# Editing a nanobody against a viral ankyrin repeat protein

The target is an ankyrin repeat domain protein from an unclassified virus.

Target sequence: MSAVQAIDAKKPLTTWDCTLAAEKGDLDQLRRLIDQGCPHNESASCQAAWRGDLATLQYLQAQGCAWTESTSAFAVAGNHFEALKWLVSQGCPIGMTTLNEVMAQNNTEMTLWVRNRIRSALQ

Starting nanobody, numbered sequentially along the chain: QVQLQESGGGLVQPGGSLRLSCAASGRIFNNVQMSWFRQAPGKEREFVATALGVAGLTFYADSVQGRFTVSRDNAKNTVYLQMNSLKPEDTAVYYCAITELLPNGPVYDYWGQGTQVTVSS

In silico complex, binder last:
Amino acid sequence: MSAVQAIDAKKPLTTWDCTLAAEKGDLDQLRRLIDQGCPHNESASCQAAWRGDLATLQYLQAQGCAWTESTSAFAVAGNHFEALKWLVSQGCPIGMTTLNEVMAQNNTEMTLWVRNRIRSALQ
Amino acid sequence: QVQLQESGGGLVQPGGSLRLSCAASGRIFNNVQMSWFRQAPGKEREFVATALGVAGLTFYADSVQGRFTVSRDNAKNTVYLQMNSLKPEDTAVYYCAITELLPNGPVYDYWGQGTQVTVSS
Repeated sequence: MSAVQAIDAKKPLTTWDCTLAAEKGDLDQLRRLIDQGCPHNESASCQAAWRGDLATLQYLQAQGCAWTESTSAFAVAGNHFEALKWLVSQGCPIGMTTLNEVMAQNNTEMTLWVRNRIRSALQ
Repeated sequence: QVQLQESGGGLVQPGGSLRLSCAASGRIFNNVQMSWFRQAPGKEREFVATALGVAGLTFYADSVQGRFTVSRDNAKNTVYLQMNSLKPEDTAVYYCAITELLPNGPVYDYWGQGTQVTVSS
């Protein structure tokens, strides 16, 4: 750890530090933060989903980062169908928040896909 | 060119409420987050809340969860922050921000000038 990072240790890392790196699409910075013990939660995965950033999502999954229905909804809000499909294939929750967002996106294929997945999850 | 104008700040007693507004003007792409940040004297600017999409996607800092509600009126390009159960530690300048994502590109941040919120007896 550099002397600059030792000075920065006076400012404890928070979940926002990881979330901001994900929001900016800076996977190298995100890796560095997590190597330093930066806490993470679903907000980082939501930002990566909003960007449609599969590499970052896969990295966060490998680090045990939580995700919620908001993560799926953020992929929809960013109009990222492939990210959405991947997230759901990995067990990311999907529900009414996601459905409401996709209906507003005016994307018929994604809307039908989401409706079918929600129906299947209710079984 | 996006321009942000905050309003609704002021002096309020502990336990009180305020509602902040931030009107955005100019061209806004469909894929934006509208957020609130705050900065207390001598501290770094910190995230408060964000609103994304049309269905009410929101996210909050832990320190304000359950007390603050962010909402968005897309027809007016306006984001709101309803602040309830205010505490002296909520005293800060509150900034509105828009984060815009271009396809496969960088994000761009746009900031307002801020509005002062003071929670004091």

The structures and binding effects described here, however plausible, are computed predictions rather than measurements.

## Mutant 1

Problem: Determine whether predicted binding rises after Q33N+D109T.

Solution: No, it falls sharply. In the starting design, Gln33 in the binder's CDR1 hydrogen-bonds to target Gln47 and rests against target Trp50. Asp109 in CDR3 forms a salt bridge with target Lys24, though it also lies near the like charge of target Glu23. Asparagine shortens the amide's reach, threonine removes the charge, and the mutant has no reliable modelled pose. Either edit could be responsible.

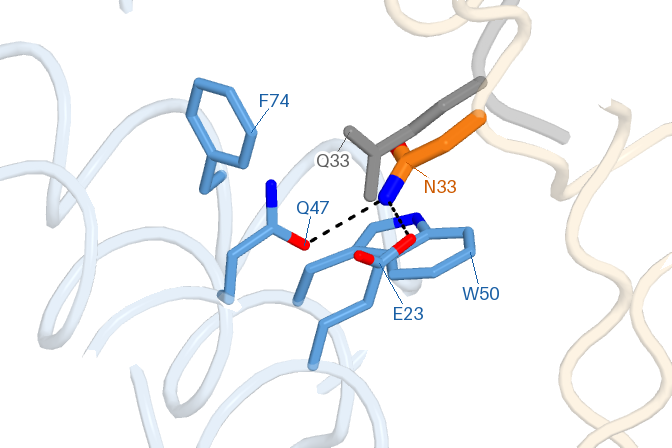
Q33N beside target Glu23, Gln47, Trp50 and Phe74, with the old side chain gray, the new one orange and target residues blue. These views use one predicted model apiece and draw its polar contacts as dashes; the text follows the consensus of the predictions, so the two can differ.

## Mutant 2

Problem: Does Q33P reduce the binder's predicted affinity for the target?

Solution: Yes, predicted affinity drops steeply, and no dependable complex emerges. Proline cannot reproduce the side-chain hydrogen bond to target Gln47, and it also constrains the backbone. The damage may come from lost contacts, a distorted CDR1, or both.

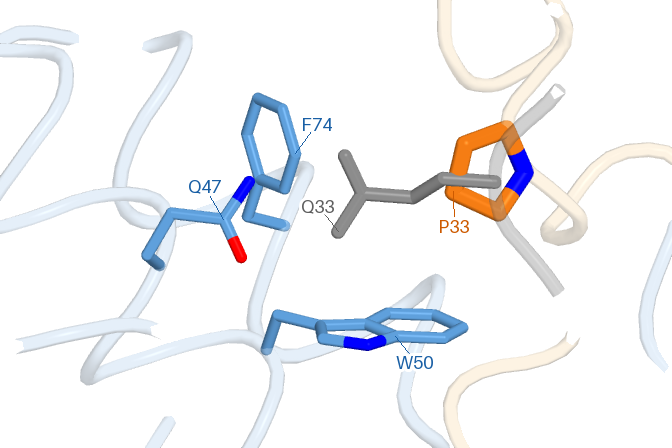
Q33P with target Gln47, Trp50 and Phe74.

## Mutant 3

Problem: Suppose someone swaps in Q33W+L101W. Is that an upgrade for modelled binding?

Solution: No, a severe downgrade. Binder Leu101, in CDR3, normally lies against target Trp50 and Arg51, so both edited positions border the same target tryptophan. Two more indole rings might crowd it, but the mutant's placement is too uncertain to tell.

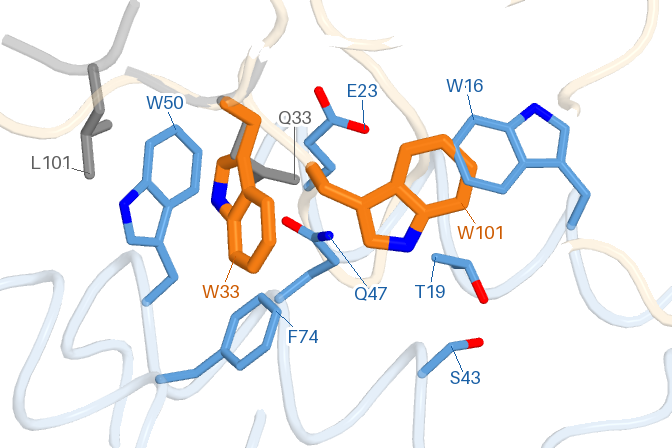
Q33W+L101W laid onto the earlier design's pose, with target residues including Trp16, Glu23, Gln47 and Trp50.

## Mutant 4

Problem: Tag the predicted binding of Q33A+E100F as better, worse or a tie.

Solution: Worse, by a wide margin. Binder Glu100 in CDR3 only grazes target Trp50, and without a trustworthy pose the phenylalanine's contacts are unknown. Alanine at binder position 33 lacks the amide that bonds to target Gln47. That loss fits the earlier results, although E100F may contribute.

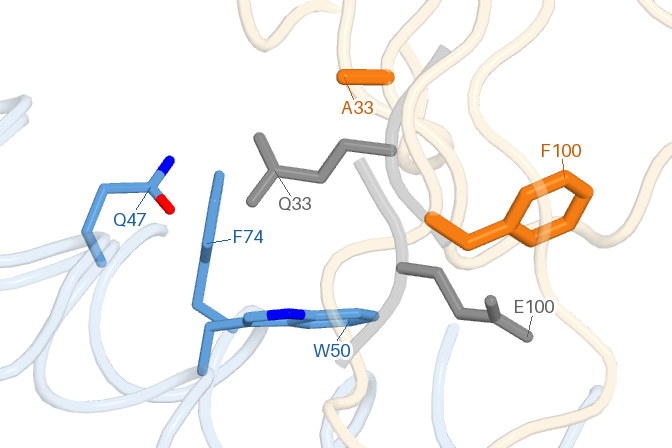
Q33A+E100F with target Gln47, Trp50 and Phe74.

## Mutant 5

Problem: Is G53R predicted to bind worse than the running best?

Solution: Yes, far worse. Binder Gly53 in CDR2 hardly meets target Glu101, but its neighbours Val54 and Ala55 both hydrogen-bond to that glutamate through their backbones. Arginine offers a complementary charge, yet yields no convincing pose. The loop may need glycine's small size or unusual backbone freedom to present those bonds.

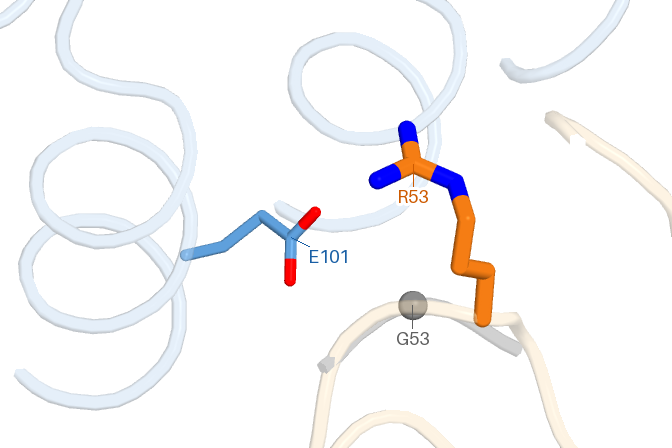
G53R with target Glu101.

## Mutant 6

Problem: Is L52D+L57T worth synthesizing if the goal is tighter binding?

Solution: No, it is expected to bind much more weakly. These CDR2 leucines cover a largely nonpolar patch: Leu52 meets target Trp50, Phe74 and Ala77, while Leu57 meets target Ala73, Phe74 and Glu101. The mutant cannot be placed reliably. Burying an aspartate is probably costly, and threonine offers less nonpolar surface, but their effects are not separated.

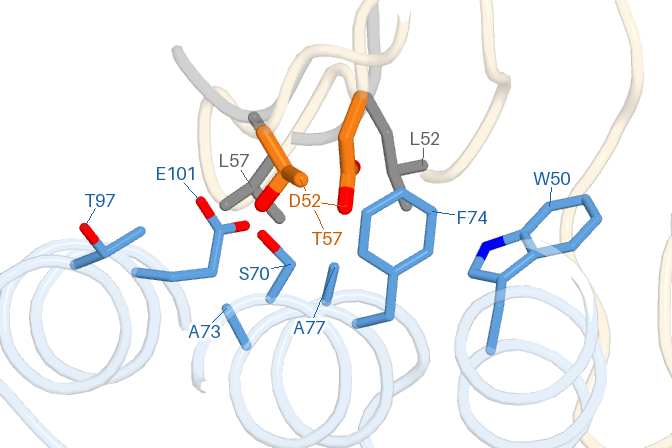
L52D+L57T laid onto the earlier design's pose, with target residues including Trp50, Ala73, Phe74, Ala77 and Glu101.

## Mutant 7

Problem: Determine whether predicted binding rises after F59T.

Solution: Yes, it rises. Binder Phe59 in CDR2 leans on target Glu42 and Ser43, whereas Thr59 touches target Phe74. Trading an aromatic ring on polar surface for contact with the nonpolar patch plausibly explains the gain. F59T is carried forward in the new running best.

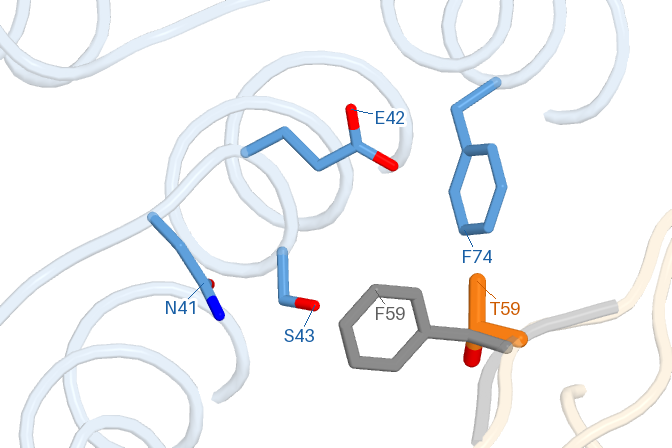
F59T with target Asn41, Glu42, Ser43 and Phe74.

## Mutant 8

Problem: Does L101P reduce the binder's computed affinity?

Solution: Yes, computed affinity decreases. Proline keeps the leucine's contact with target Trp50 but loses target Arg51. Elsewhere, binder Asn31 gives up its packing and original hydrogen bond with Trp50, forming a backbone hydrogen bond to it instead. The compact, rigid proline seems to loosen the fit around this tryptophan, and Leu101 stays in the binder.

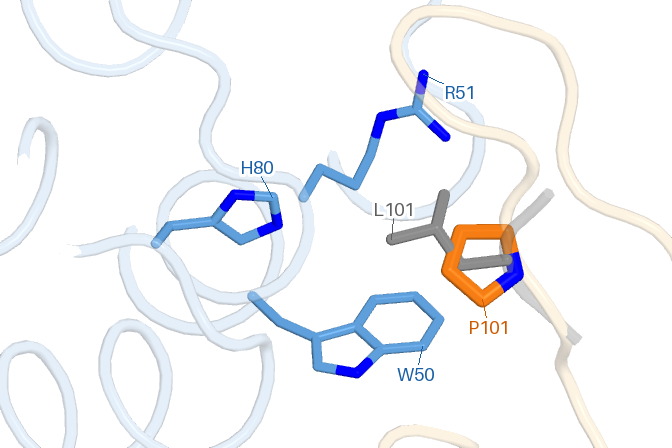
L101P with target Trp50, Arg51 and His80.

## Mutant 9

Problem: Suppose L57I is swapped in. Is that an upgrade for predicted binding?

Solution: No, more of a wash. In the running best, binder Leu57 contacts target Ala73 and Glu101. Isoleucine keeps both and adds target Phe74, while binder Ala55 loses its packing against Glu101. These small shifts may cancel, as is reasonable for two nonpolar side chains of equal size. The binder keeps Leu57.

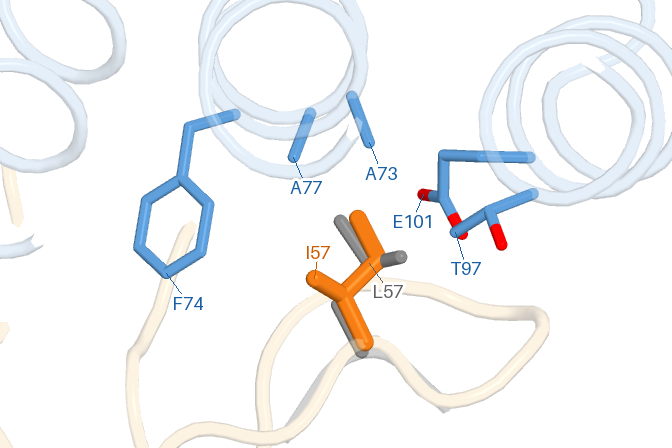
L57I with target Ala73, Phe74, Ala77, Thr97 and Glu101.

## Mutant 10

Problem: Tag N31R+T59M as better, worse or a tie for modelled binding.

Solution: Better. In CDR1, Asn31 touches and hydrogen-bonds to target Trp50; the longer Arg31 instead lies against target Gly78 and bonds to its backbone. Binder Met59 retains threonine's contact with target Phe74 and adds target Ser43 and Gln47, suggesting that a long, flexible side chain fills this space well. Neither edit is tested alone, so the credit belongs to the pair. Both enter the running best.

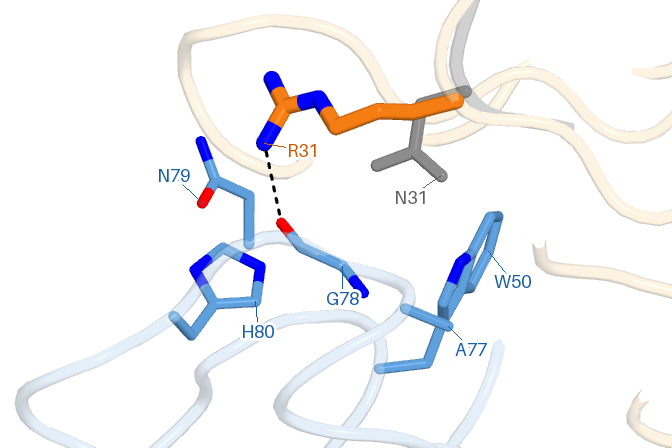
N31R with target Trp50, Ala77, Gly78, Asn79 and His80.

## Mutant 11

Problem: Is G53H+D109L expected to bind worse than the running best?

Solution: Yes, much worse, with no well-defined pose. Leucine at binder position 109 removes the like charge near target Glu23, but also forfeits the salt bridge to target Lys24. Histidine adds bulk in CDR2 where glycine just brushes target Ala77 and Glu101. Given G53R, the histidine alone might suffice, so the cost of D109L remains unclear.

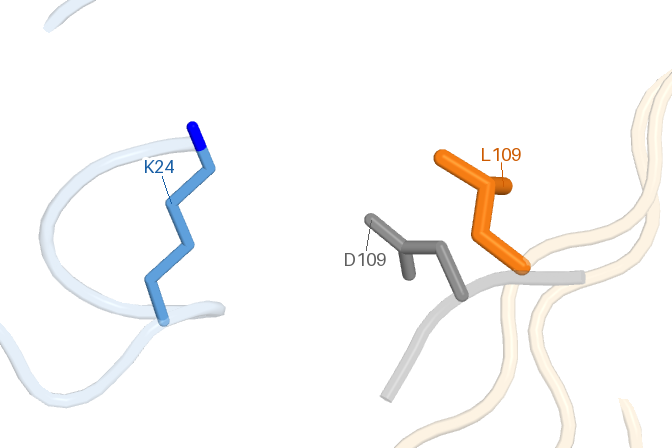
D109L with target Lys24.

## Mutant 12

Problem: If tighter binding is the goal, is Q33D worth making?

Solution: No, predicted binding is far weaker, and the complex is left uncertain. Aspartate is shorter than glutamine and lacks its hydrogen-bond donor, so it probably serves target Gln47 and Trp50 poorly. Together with Q33P, this single edit suggests that glutamine's length and neutral amide matter here.

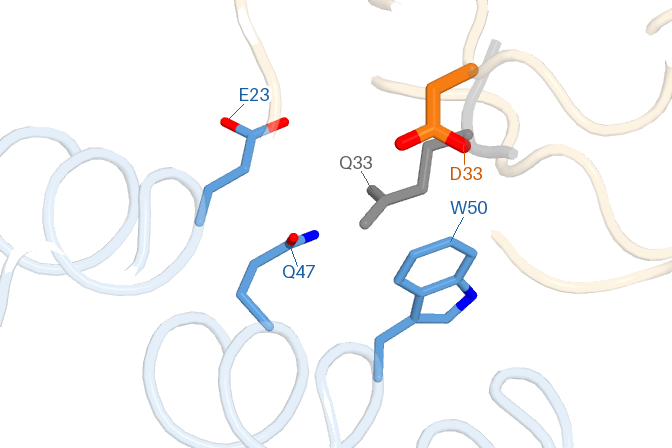
Q33D with target Glu23, Gln47 and Trp50.

## Mutant 13

Problem: Determine whether computed binding rises after G53L.

Solution: No, it falls a long way, and no credible pose results. Arginine, histidine and leucine differ greatly in chemistry, yet every mutant carrying one at binder position 53 fares badly. The likely common cause is too little room beside target Ala77 and Glu101, or a loop shape that requires glycine.

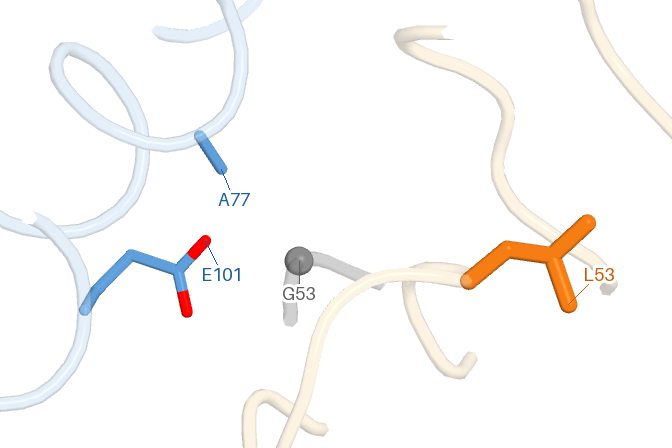
G53L laid onto the earlier design's pose, with target Ala77 and Glu101.

## Mutant 14

Problem: Does L101Y+G105E reduce predicted affinity?

Solution: Yes, predicted affinity declines. Binder Tyr101 preserves the packing against target Trp50 and Arg51 and adds a hydrogen bond to the Arg51 backbone. Binder Thr99 also gains packing against target Glu23. However, Gly105 in CDR3 supplies a backbone hydrogen bond to target Arg51, and its replacement glutamate makes no lasting target contact. That loss may outweigh the gains, though the edits are not separated. Neither is kept.

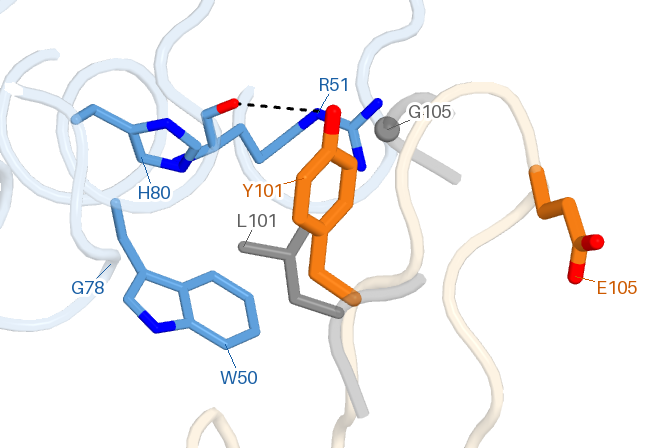
L101Y+G105E with target Trp50, Arg51, Gly78 and His80.

## Mutant 15

Problem: Suppose someone introduces G56K+P106D. Does that upgrade modelled binding?

Solution: No, it is a downgrade. Binder Gly56 in CDR2 skims target Glu101, and lysine there finds no stable partner on the target. In CDR3, proline and aspartate at position 106 both make only glancing contact with target Arg51. The contacts do not explain the decline; replacing glycine and proline may alter the loops' preferred shapes. The running best is unchanged.

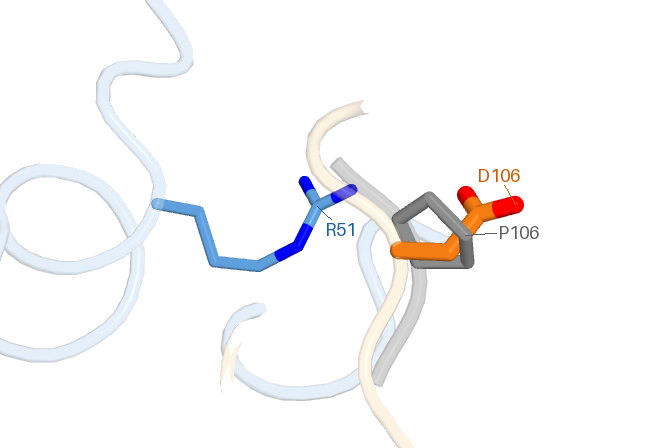
P106D with target Arg51.

## What this target wants from a binder

The overall best is mutant 10, which differs from the start by N31R+F59M and is predicted to bind far better.

Final sequence: QVQLQESGGGLVQPGGSLRLSCAASGRIFNRVQMSWFRQAPGKEREFVATALGVAGLTMYADSVQGRFTVSRDNAKNTVYLQMNSLKPEDTAVYYCAITELLPNGPVYDYWGQGTQVTVSS

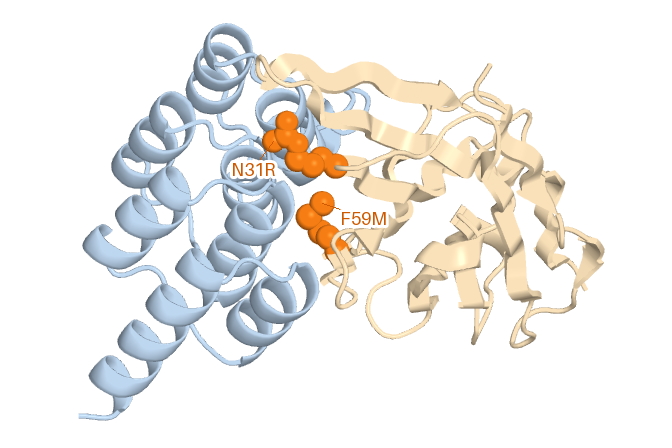
The whole final complex, with the target pale blue, the binder pale orange and the side chains changed by N31R+F59M as orange spheres.

The predictions favor a binder that surrounds target Trp50, here using Gln33, Leu52, Thr99, Leu101 and Val107. Binder position 33 does best as glutamine, bonded to target Gln47. The patch around target Phe74 appears to suit nonpolar side chains: leucine at binder position 52, leucine or isoleucine at 57, and methionine at 59. That methionine is favored together with binder Arg31, which reaches the backbone of target Gly78.

The favored design also keeps backbone hydrogen bonds from binder Val54 and Ala55 to target Glu101, and from binder Gly105 to target Arg51. Binder Asp109 pairs with target Lys24. In the unedited framework, Phe37 and Phe47 cover target Trp16, and Glu44 pairs with target Lys11.

The predictions disfavor replacing binder Gln33, adding bulk at Gly53 and putting proline at 101. Less certainly, because the edits come in pairs, they disfavor polar replacements for the CDR2 leucines and charged ones for loop glycines and proline, even when an opposite charge lies nearby on the target.